# Reading a minibinder's interface with a bacterial multidrug transporter

The starting design is a 93-residue helical minibinder aimed at a bacterial multidrug transporter, possibly just one domain of it. All structures and binding effects here are computed, and none is measured.

Target: MTKMLVHVHTGPQDPTKATLAFLVAATAAEEEDVSVFLAGDAVHLFAPETIASLEGQGTGRLRDHLQRIEKAGGTYYLSGKSAAARGYDDSILAERPASFAMPDVLVRLAREADCVLCY

Starting binder: SEEEYERRARAALREVVEAARRNPDISEAEIQAILNRHLGEGAVSESRLGSIKLTVRYALSLAKKRRSDAEAREVIEEFVDNVARKLLRARRN

The predicted pose of the binder on its target:
Amino acid sequence: MTKMLVHVHTGPQDPTKATLAFLVAATAAEEEDVSVFLAGDAVHLFAPETIASLEGQGTGRLRDHLQRIEKAGGTYYLSGKSAAARGYDDSILAERPASFAMPDVLVRLAREADCVLCY
Amino acid sequence: SEEEYERRARAALREVVEAARRNPDISEAEIQAILNRHLGEGAVSESRLGSIKLTVRYALSLAKKRRSDAEAREVIEEFVDNVARKLLRARRN
């Protein structure tokens, strides 16, 4: 098994579930080709102040998980429609291995993945 | 052989890095052309091309922030190692 998609809908209003998604993605990225797709309220997770502060109960810090994913070669896709609807522009991607994407990319990632996890 | 494939994958990825250094807006089609020359047609799926583009750009960003050429090369070789291992694993499946 070589490809995993982590599809995240949960935003910072549920810190434990949101950080769990990224903990799982970071853990999988050690051995698997991991992509994370953020949609809906999950796009808020990429806001710099949220990355700096979000921590879940027993599920660690978002900041630490992002560092692990990026070091391991994981990638992110943010729903372009979800981001625009919430007032984000290209700067939310920072210099991370991230791109805006539309639903066609999500469908392609899911079809090519050996495993899909949704949070 | 797996050893030869890995050697070719590393060479391909190093060429992708150099192409991306010259053109930060390198296309997936250009990355695909490089990978195909080294590994054969259809060696890498569309989703992997997207991943490679994003991670090459990220690796170059990190390397640019290093104080020495040696540290910058280390960053690039870590990227090459990670992606080559994933490509070899994908080939086995």

The binder's helix 3 lies across the target. At one end, its S47 and neighbors meet target K3, R108 and E112. Midway, its L54 rests against target strand residues and P97, and farther along its Y58 and K65 reach target E70 and E95. From helix 4, binder N82, K86 and R89 hydrogen-bond to the target's backbone.

Every mutation is in the binder, and each variant is built on and compared with the current lead, the best design up to that point.

## G50M

Q: Binder G50, in helix 3, only grazes target Y77. Does G50M bring stronger binding than the starting design?

A: Yes, predicted binding is much stronger, and this becomes the current lead. M50 packs against target Y77 and L109. Glycine has no side chain, so the flexible, nonpolar methionine probably fills an empty space.

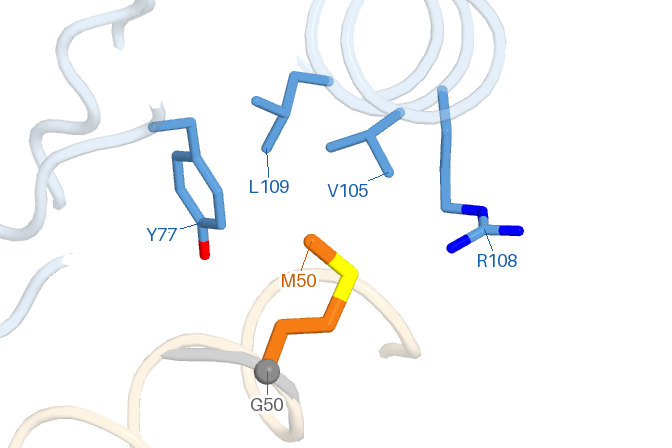
G50M beside target Y77, V105, R108 and L109, with the old residue gray, the new one orange and the target's residues blue. Throughout, dashed lines are the polar contacts of just the one model drawn; the description keeps to bonds found in a majority of the models.

## E46M and M50I

Q: Binder E46 forms a salt bridge with target R108 but sits near the like-charged E112, while M50 touches target Y77 and L109. Do E46M and M50I improve binding?

A: No, predicted binding stays about the same, and the lead stands. M46 makes no lasting contact, and I50 keeps only Y77. Relief from charge repulsion and a new hydrogen bond from binder S47 to R108 may offset the losses.

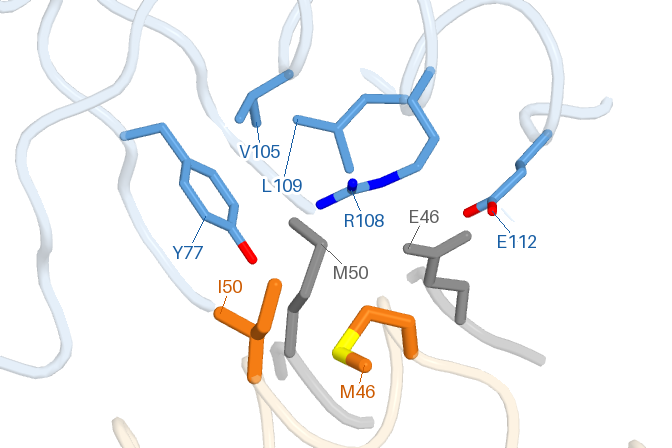
M50I and E46M with target Y77, V105, R108, L109 and E112.

## S51W and R85Y

Q: Binder S51 brushes target D33, G73, T75 and Y77, and R85 in helix 4 bonds to target E30's backbone. True or false: S51W with R85Y would favor binding.

A: False; predicted binding is far worse, with no reliable bound arrangement. Tryptophan may be too bulky for this spot, though the change at 85 could also be responsible.

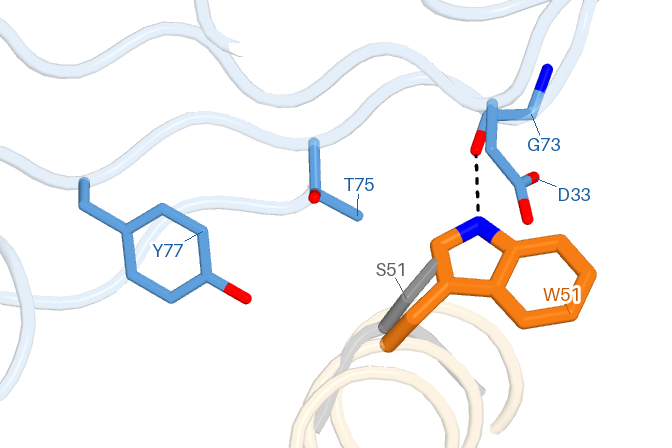
S51W among target D33, G73, T75 and Y77.

## S47H and L54K

Q: Binder S47 hydrogen-bonds to target E112, and L54 nestles against target T75, Y77, P97, A98 and S99. Which way does binding move with S47H and L54K?

A: Downward, in the prediction. H47 touches target L109 but gives up the bonds to E112. K54 keeps leucine's partners and adds a hydrogen bond to Y77, yet partly burying its charge is probably costly.

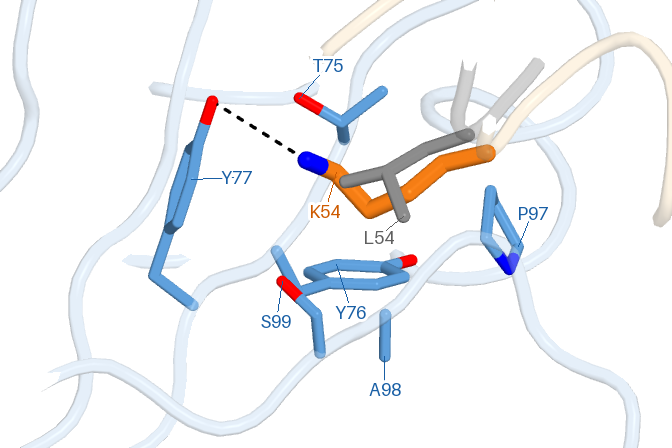
L54K against target T75, Y76, Y77, P97, A98 and S99.

## S45W and S51H

Q: Binder S45, in the loop before helix 3, hydrogen-bonds to target K3, while S51 only skims the target. What is the expected outcome of S45W and S51H?

A: Probably diminished binding. H51 reaches target T75 and the backbone of G73, but W45 loses the K3 bond and hardly touches anything. That loss, or crowding by the histidine ring, may outweigh the gains.

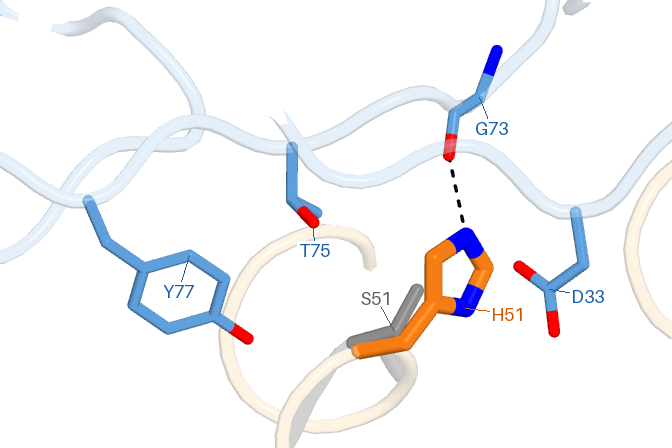
S51H near target D33, G73, T75 and Y77.

## Y58D and K65L

Q: Binder Y58 hydrogen-bonds to target E70 and lies against it, R96 and P97. Binder K65 pairs with target E95. After Y58D and K65L, does binding go down?

A: Yes, predicted binding falls sharply, and no convincing complex emerges. Swapping a broad ring for an acid and removing a positive charge probably both suit this acidic patch poorly.

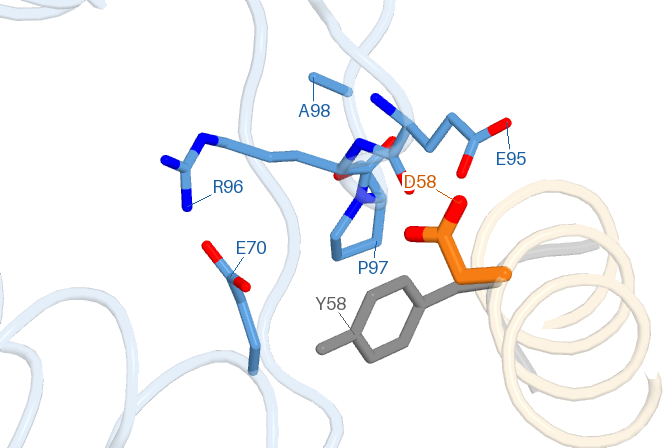
Y58D laid onto the earlier design's pose, with target E70, E95, R96, P97 and A98.

## A90I

Q: Binder A90, in helix 4, has no steady contact with the target. Does A90I strengthen binding?

A: No; predicted binding matches the current lead. I90 makes no steady contact either, so its extra nonpolar surface apparently goes unused.

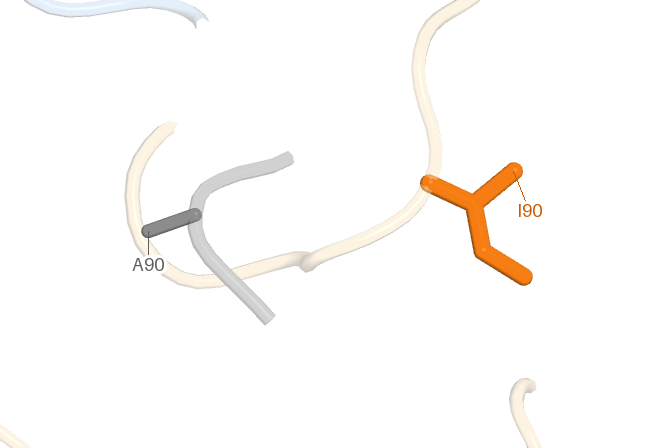
A90I with the old binder laid onto the new pose and no target residue close enough to draw.

## E2S and R48Q

Q: Binder E2, in helix 1, sits out of contact. Binder R48 forms a salt bridge with target D33 but lies near the positive K3. Do E2S and R48Q help?

A: No, computed binding stays about the same. S2 remains uninvolved, and Q48 rests against K3. Losing an attraction and a repulsion together may be an even trade.

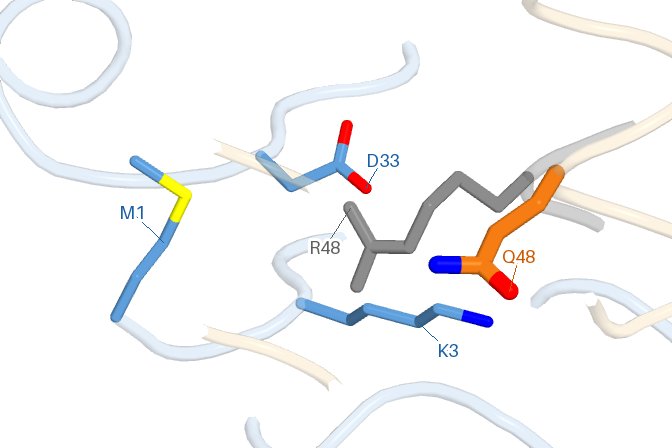
R48Q beside target M1, K3 and D33.

## R48Q and Y58R

Q: Binder R48 sits between target K3 and D33, and Y58 covers target E70, R96 and P97. True or false: R48Q with Y58R would favor binding.

A: False; predicted binding is essentially unaffected. Q48 again touches K3, while R58 lies along E70 and P97, and helix 4 picks up contacts with target M1 and A72. Arginine's long, flat-ended side chain may stand in for the ring.

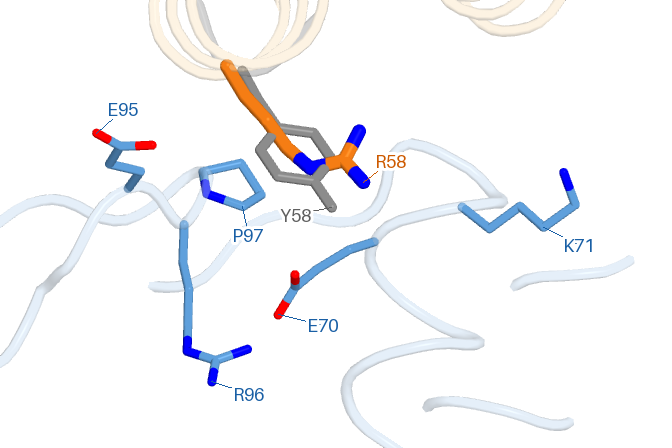
Y58R with target E70, K71, E95, R96 and P97.

## L54F and K86R

Q: Binder L54 occupies the patch around target Y77 and P97, and K86 bonds to target A72's backbone. Which way does binding move with L54F and K86R?

A: Steeply downward in the prediction, which finds no dependable pose. Both swaps preserve chemical character but add bulk, so either site may be short of room.

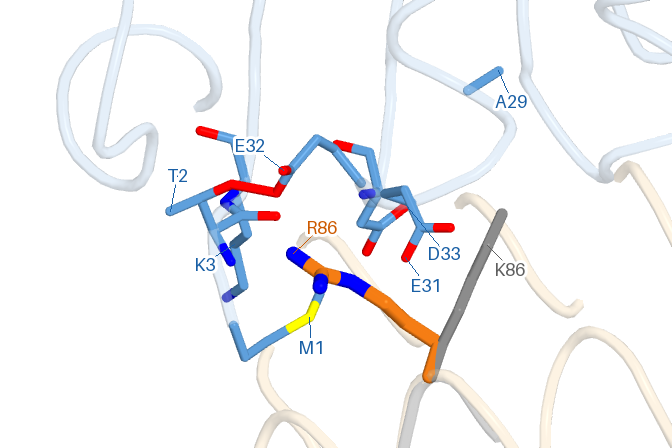
K86R laid onto the earlier design's pose, with target M1, T2, K3, A29, E31, E32 and D33.

## S47T and T55K

Q: Binder S47 bonds to target E112, and T55, in helix 3, touches target G73. What is the expected outcome of S47T and T55K?

A: Probably improved binding, and both mutations enter the current lead. T47 hydrogen-bonds to target K3 and E112 and packs against R108, L109 and E112. K55 forms a salt bridge with target D33, bonds to G73's backbone and lies along T75.

Threonine keeps the hydroxyl while adding a methyl group, and lysine reaches an acid that the old residue could not. Either or both could explain the gain.

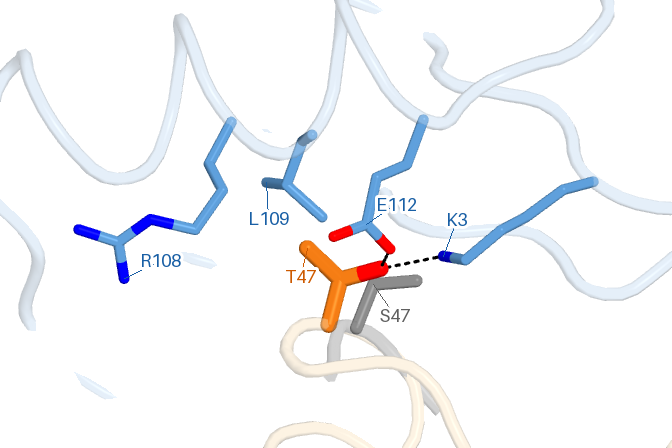
S47T among target K3, R108, L109 and E112.

## K55R and A90V

Q: Binder K55 engages target D33, G73 and T75, while A90 grazes target T2. After K55R and A90V, does binding go down?

A: No, predicted binding stays level, and the lead is kept. R55 trades the D33 salt bridge for bonds to the backbone of target E70 and G74, plus contact with P97. V90 has no lasting contact. Either long, positive side chain seems workable at 55.

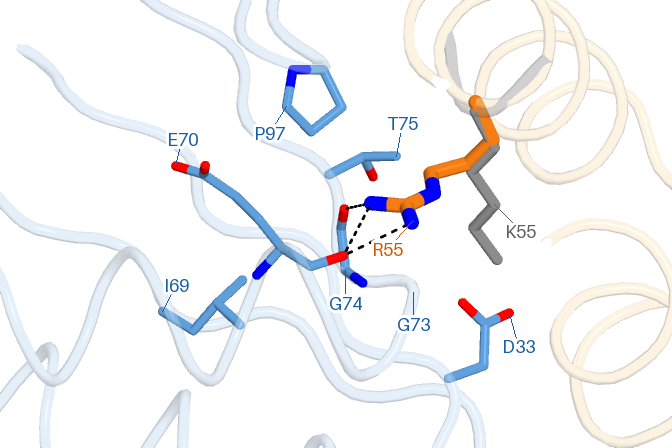
K55R with target D33, I69, E70, G73, G74, T75 and P97.

## R48S and S51N

Q: Binder R48 touches target K3 and pairs with D33, and S51 now rests on target T75. Do R48S and S51N bring stronger binding?

A: Yes, predicted binding is stronger, and both join the current lead. S48 hydrogen-bonds to K3, and N51 to target D33, S35, T75 and Y77. Asparagine's compact amide can both donate and accept hydrogen bonds, which likely suits this polar cluster, although the two mutations share the credit.

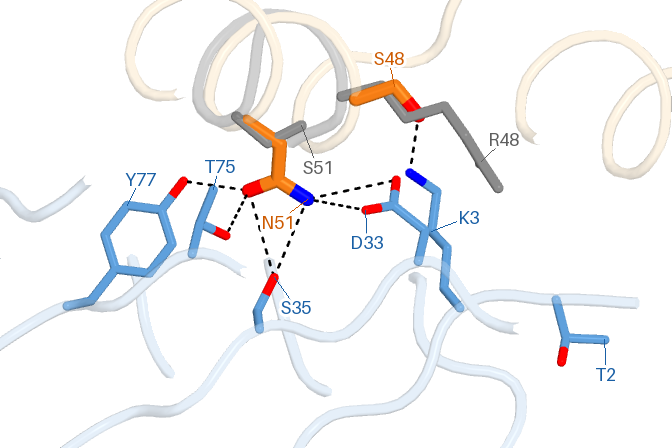
S51N and R48S with target T2, K3, D33, S35, T75 and Y77.

## L54H and K86Y

Q: Binder L54 holds its central patch, and K86 now bonds to the backbone of target A29, E32 and A72. Do L54H and K86Y improve binding?

A: No, predicted binding is far worse. H54 bonds to target S99 but loses P97 and A98. Y86 reaches target M1, K3 and D33 but drops the backbone bonds. The new contacts seem poor substitutes for the old.

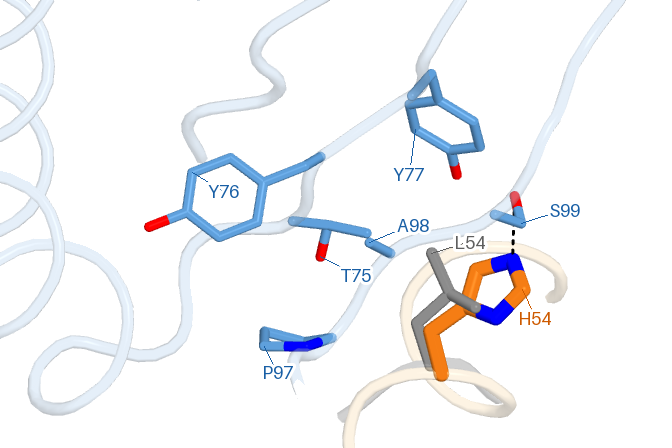
L54H against target T75, Y76, Y77, P97, A98 and S99.

## E46Y and L54D

Q: Binder E46 pairs with target R108, and L54 packs around target Y77 and P97. True or false: E46Y with L54D would favor binding.

A: False; the prediction strongly disfavors it. Y46 touches R108 without a salt bridge, and D54 bonds to target S99 but loses Y77 and A98. Since an earlier variant tolerated losing that bridge, the short, charged aspartate is the likelier cause.

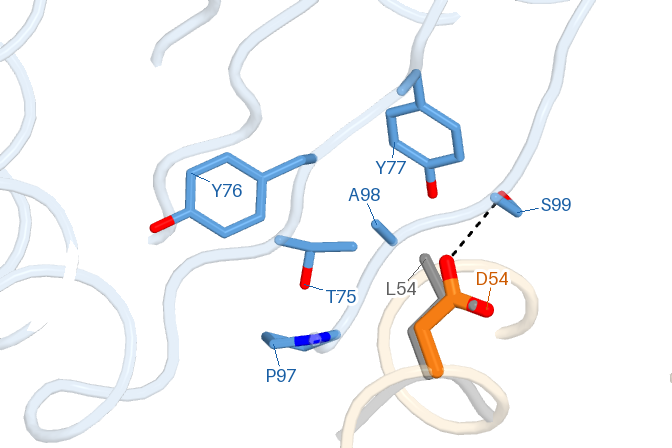
L54D beside target T75, Y76, Y77, P97, A98 and S99.

## M50G and K55T

Q: Binder M50 packs against target Y77 and L109, and K55 engages target D33, G73 and T75. Which way does binding move with M50G and K55T?

A: Far downward, by prediction. G50 scarcely reaches Y77, and T55 keeps only its packing against G73. Restoring these starting residues probably reopens the gap at 50, and it also removes the salt bridge to D33.

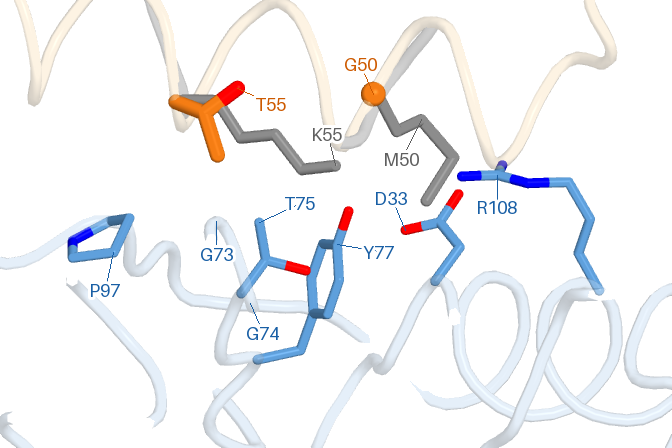
K55T and M50G with target D33, G73, G74, T75, Y77, P97 and R108.

## L54I and Y58M

Q: Binder L54 and Y58 flank target P97, with Y58 also touching E70 and R96. What is the expected outcome of L54I and Y58M?

A: Probably much weaker binding. I54 retains leucine's partners, while M58 loses target E70. Binder N51 loses its bonds to target D33 and T75, and K55 its salt bridge. Altered side-chain shapes may shift the helix, though the contacts do not reveal which mutation is responsible.

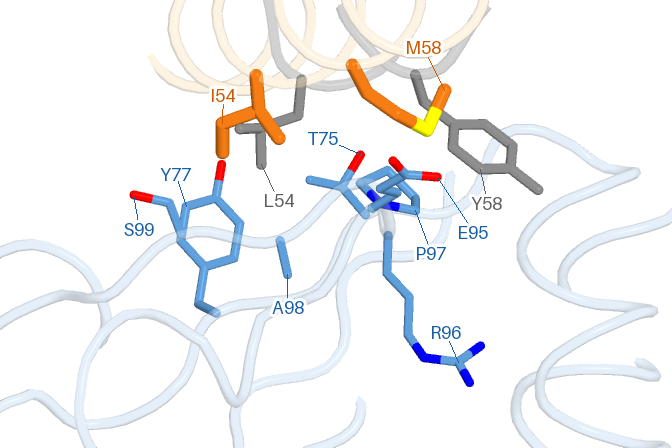
L54I and Y58M with target T75, Y77, E95, R96, P97, A98 and S99.

## L54E and K86F

Q: Binder L54 spans target T75, Y77 and P97 through S99, while K86 bonds to the target's backbone. After L54E and K86F, does binding go down?

A: Yes, predicted binding declines. E54 bonds to S99 but packs only against T75. F86 touches target E32, D33 and G73, yet its ring cannot replace lysine's hydrogen bonds. Both losses plausibly contribute.

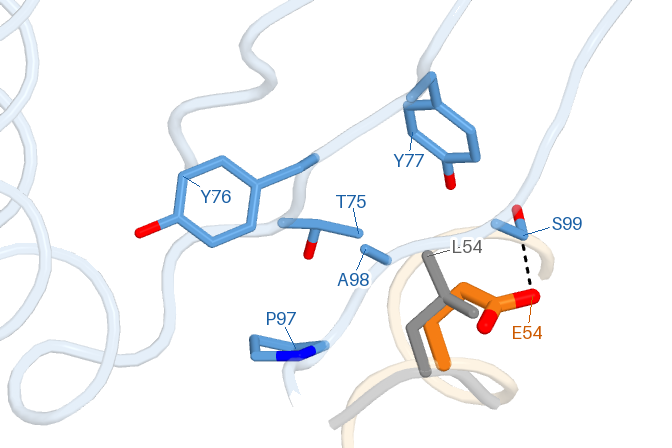
L54E near target T75, Y76, Y77, P97, A98 and S99.

## The final design

The best design carries S47T, R48S, G50M, S51N and T55K. It is predicted to bind far better than the start, with a confidently modelled interface.

Final binder: SEEEYERRARAALREVVEAARRNPDISEAEIQAILNRHLGEGAVSETSLMNIKLKVRYALSLAKKRRSDAEAREVIEEFVDNVARKLLRARRN

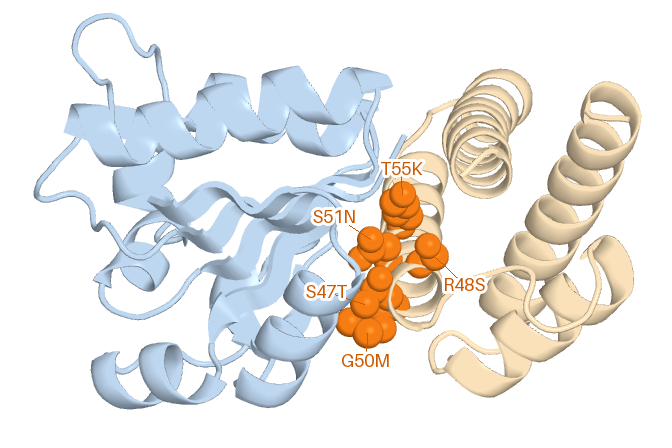
The final complex, with the target pale blue, the binder pale orange and the side chains that differ from the start as orange spheres.

## What this target wants

The predictions favor a nonpolar core on binder helix 3. Position 50 needs a side chain such as methionine against target Y77 and L109, the only gain traced to a single mutation. Leucine is favored at 54: every replacement came with weaker predicted binding, though always alongside another mutation.

Around that core, they favor compact polar binder residues: S45, T47 and S48 toward the target's K3 and E112 region, and N51 toward target D33, S35, T75 and Y77. Binder position 55 suits lysine or arginine, 58 suits tyrosine or arginine, and 86 is best left as lysine facing the target's backbone.

The changes to avoid, judging mostly from paired mutations, are glycine at binder position 50, rings at 45, 47, 51 or 86, charge or extra bulk at 54, and an acid at 58. Substitutions at 2 and 90 offer no predicted benefit.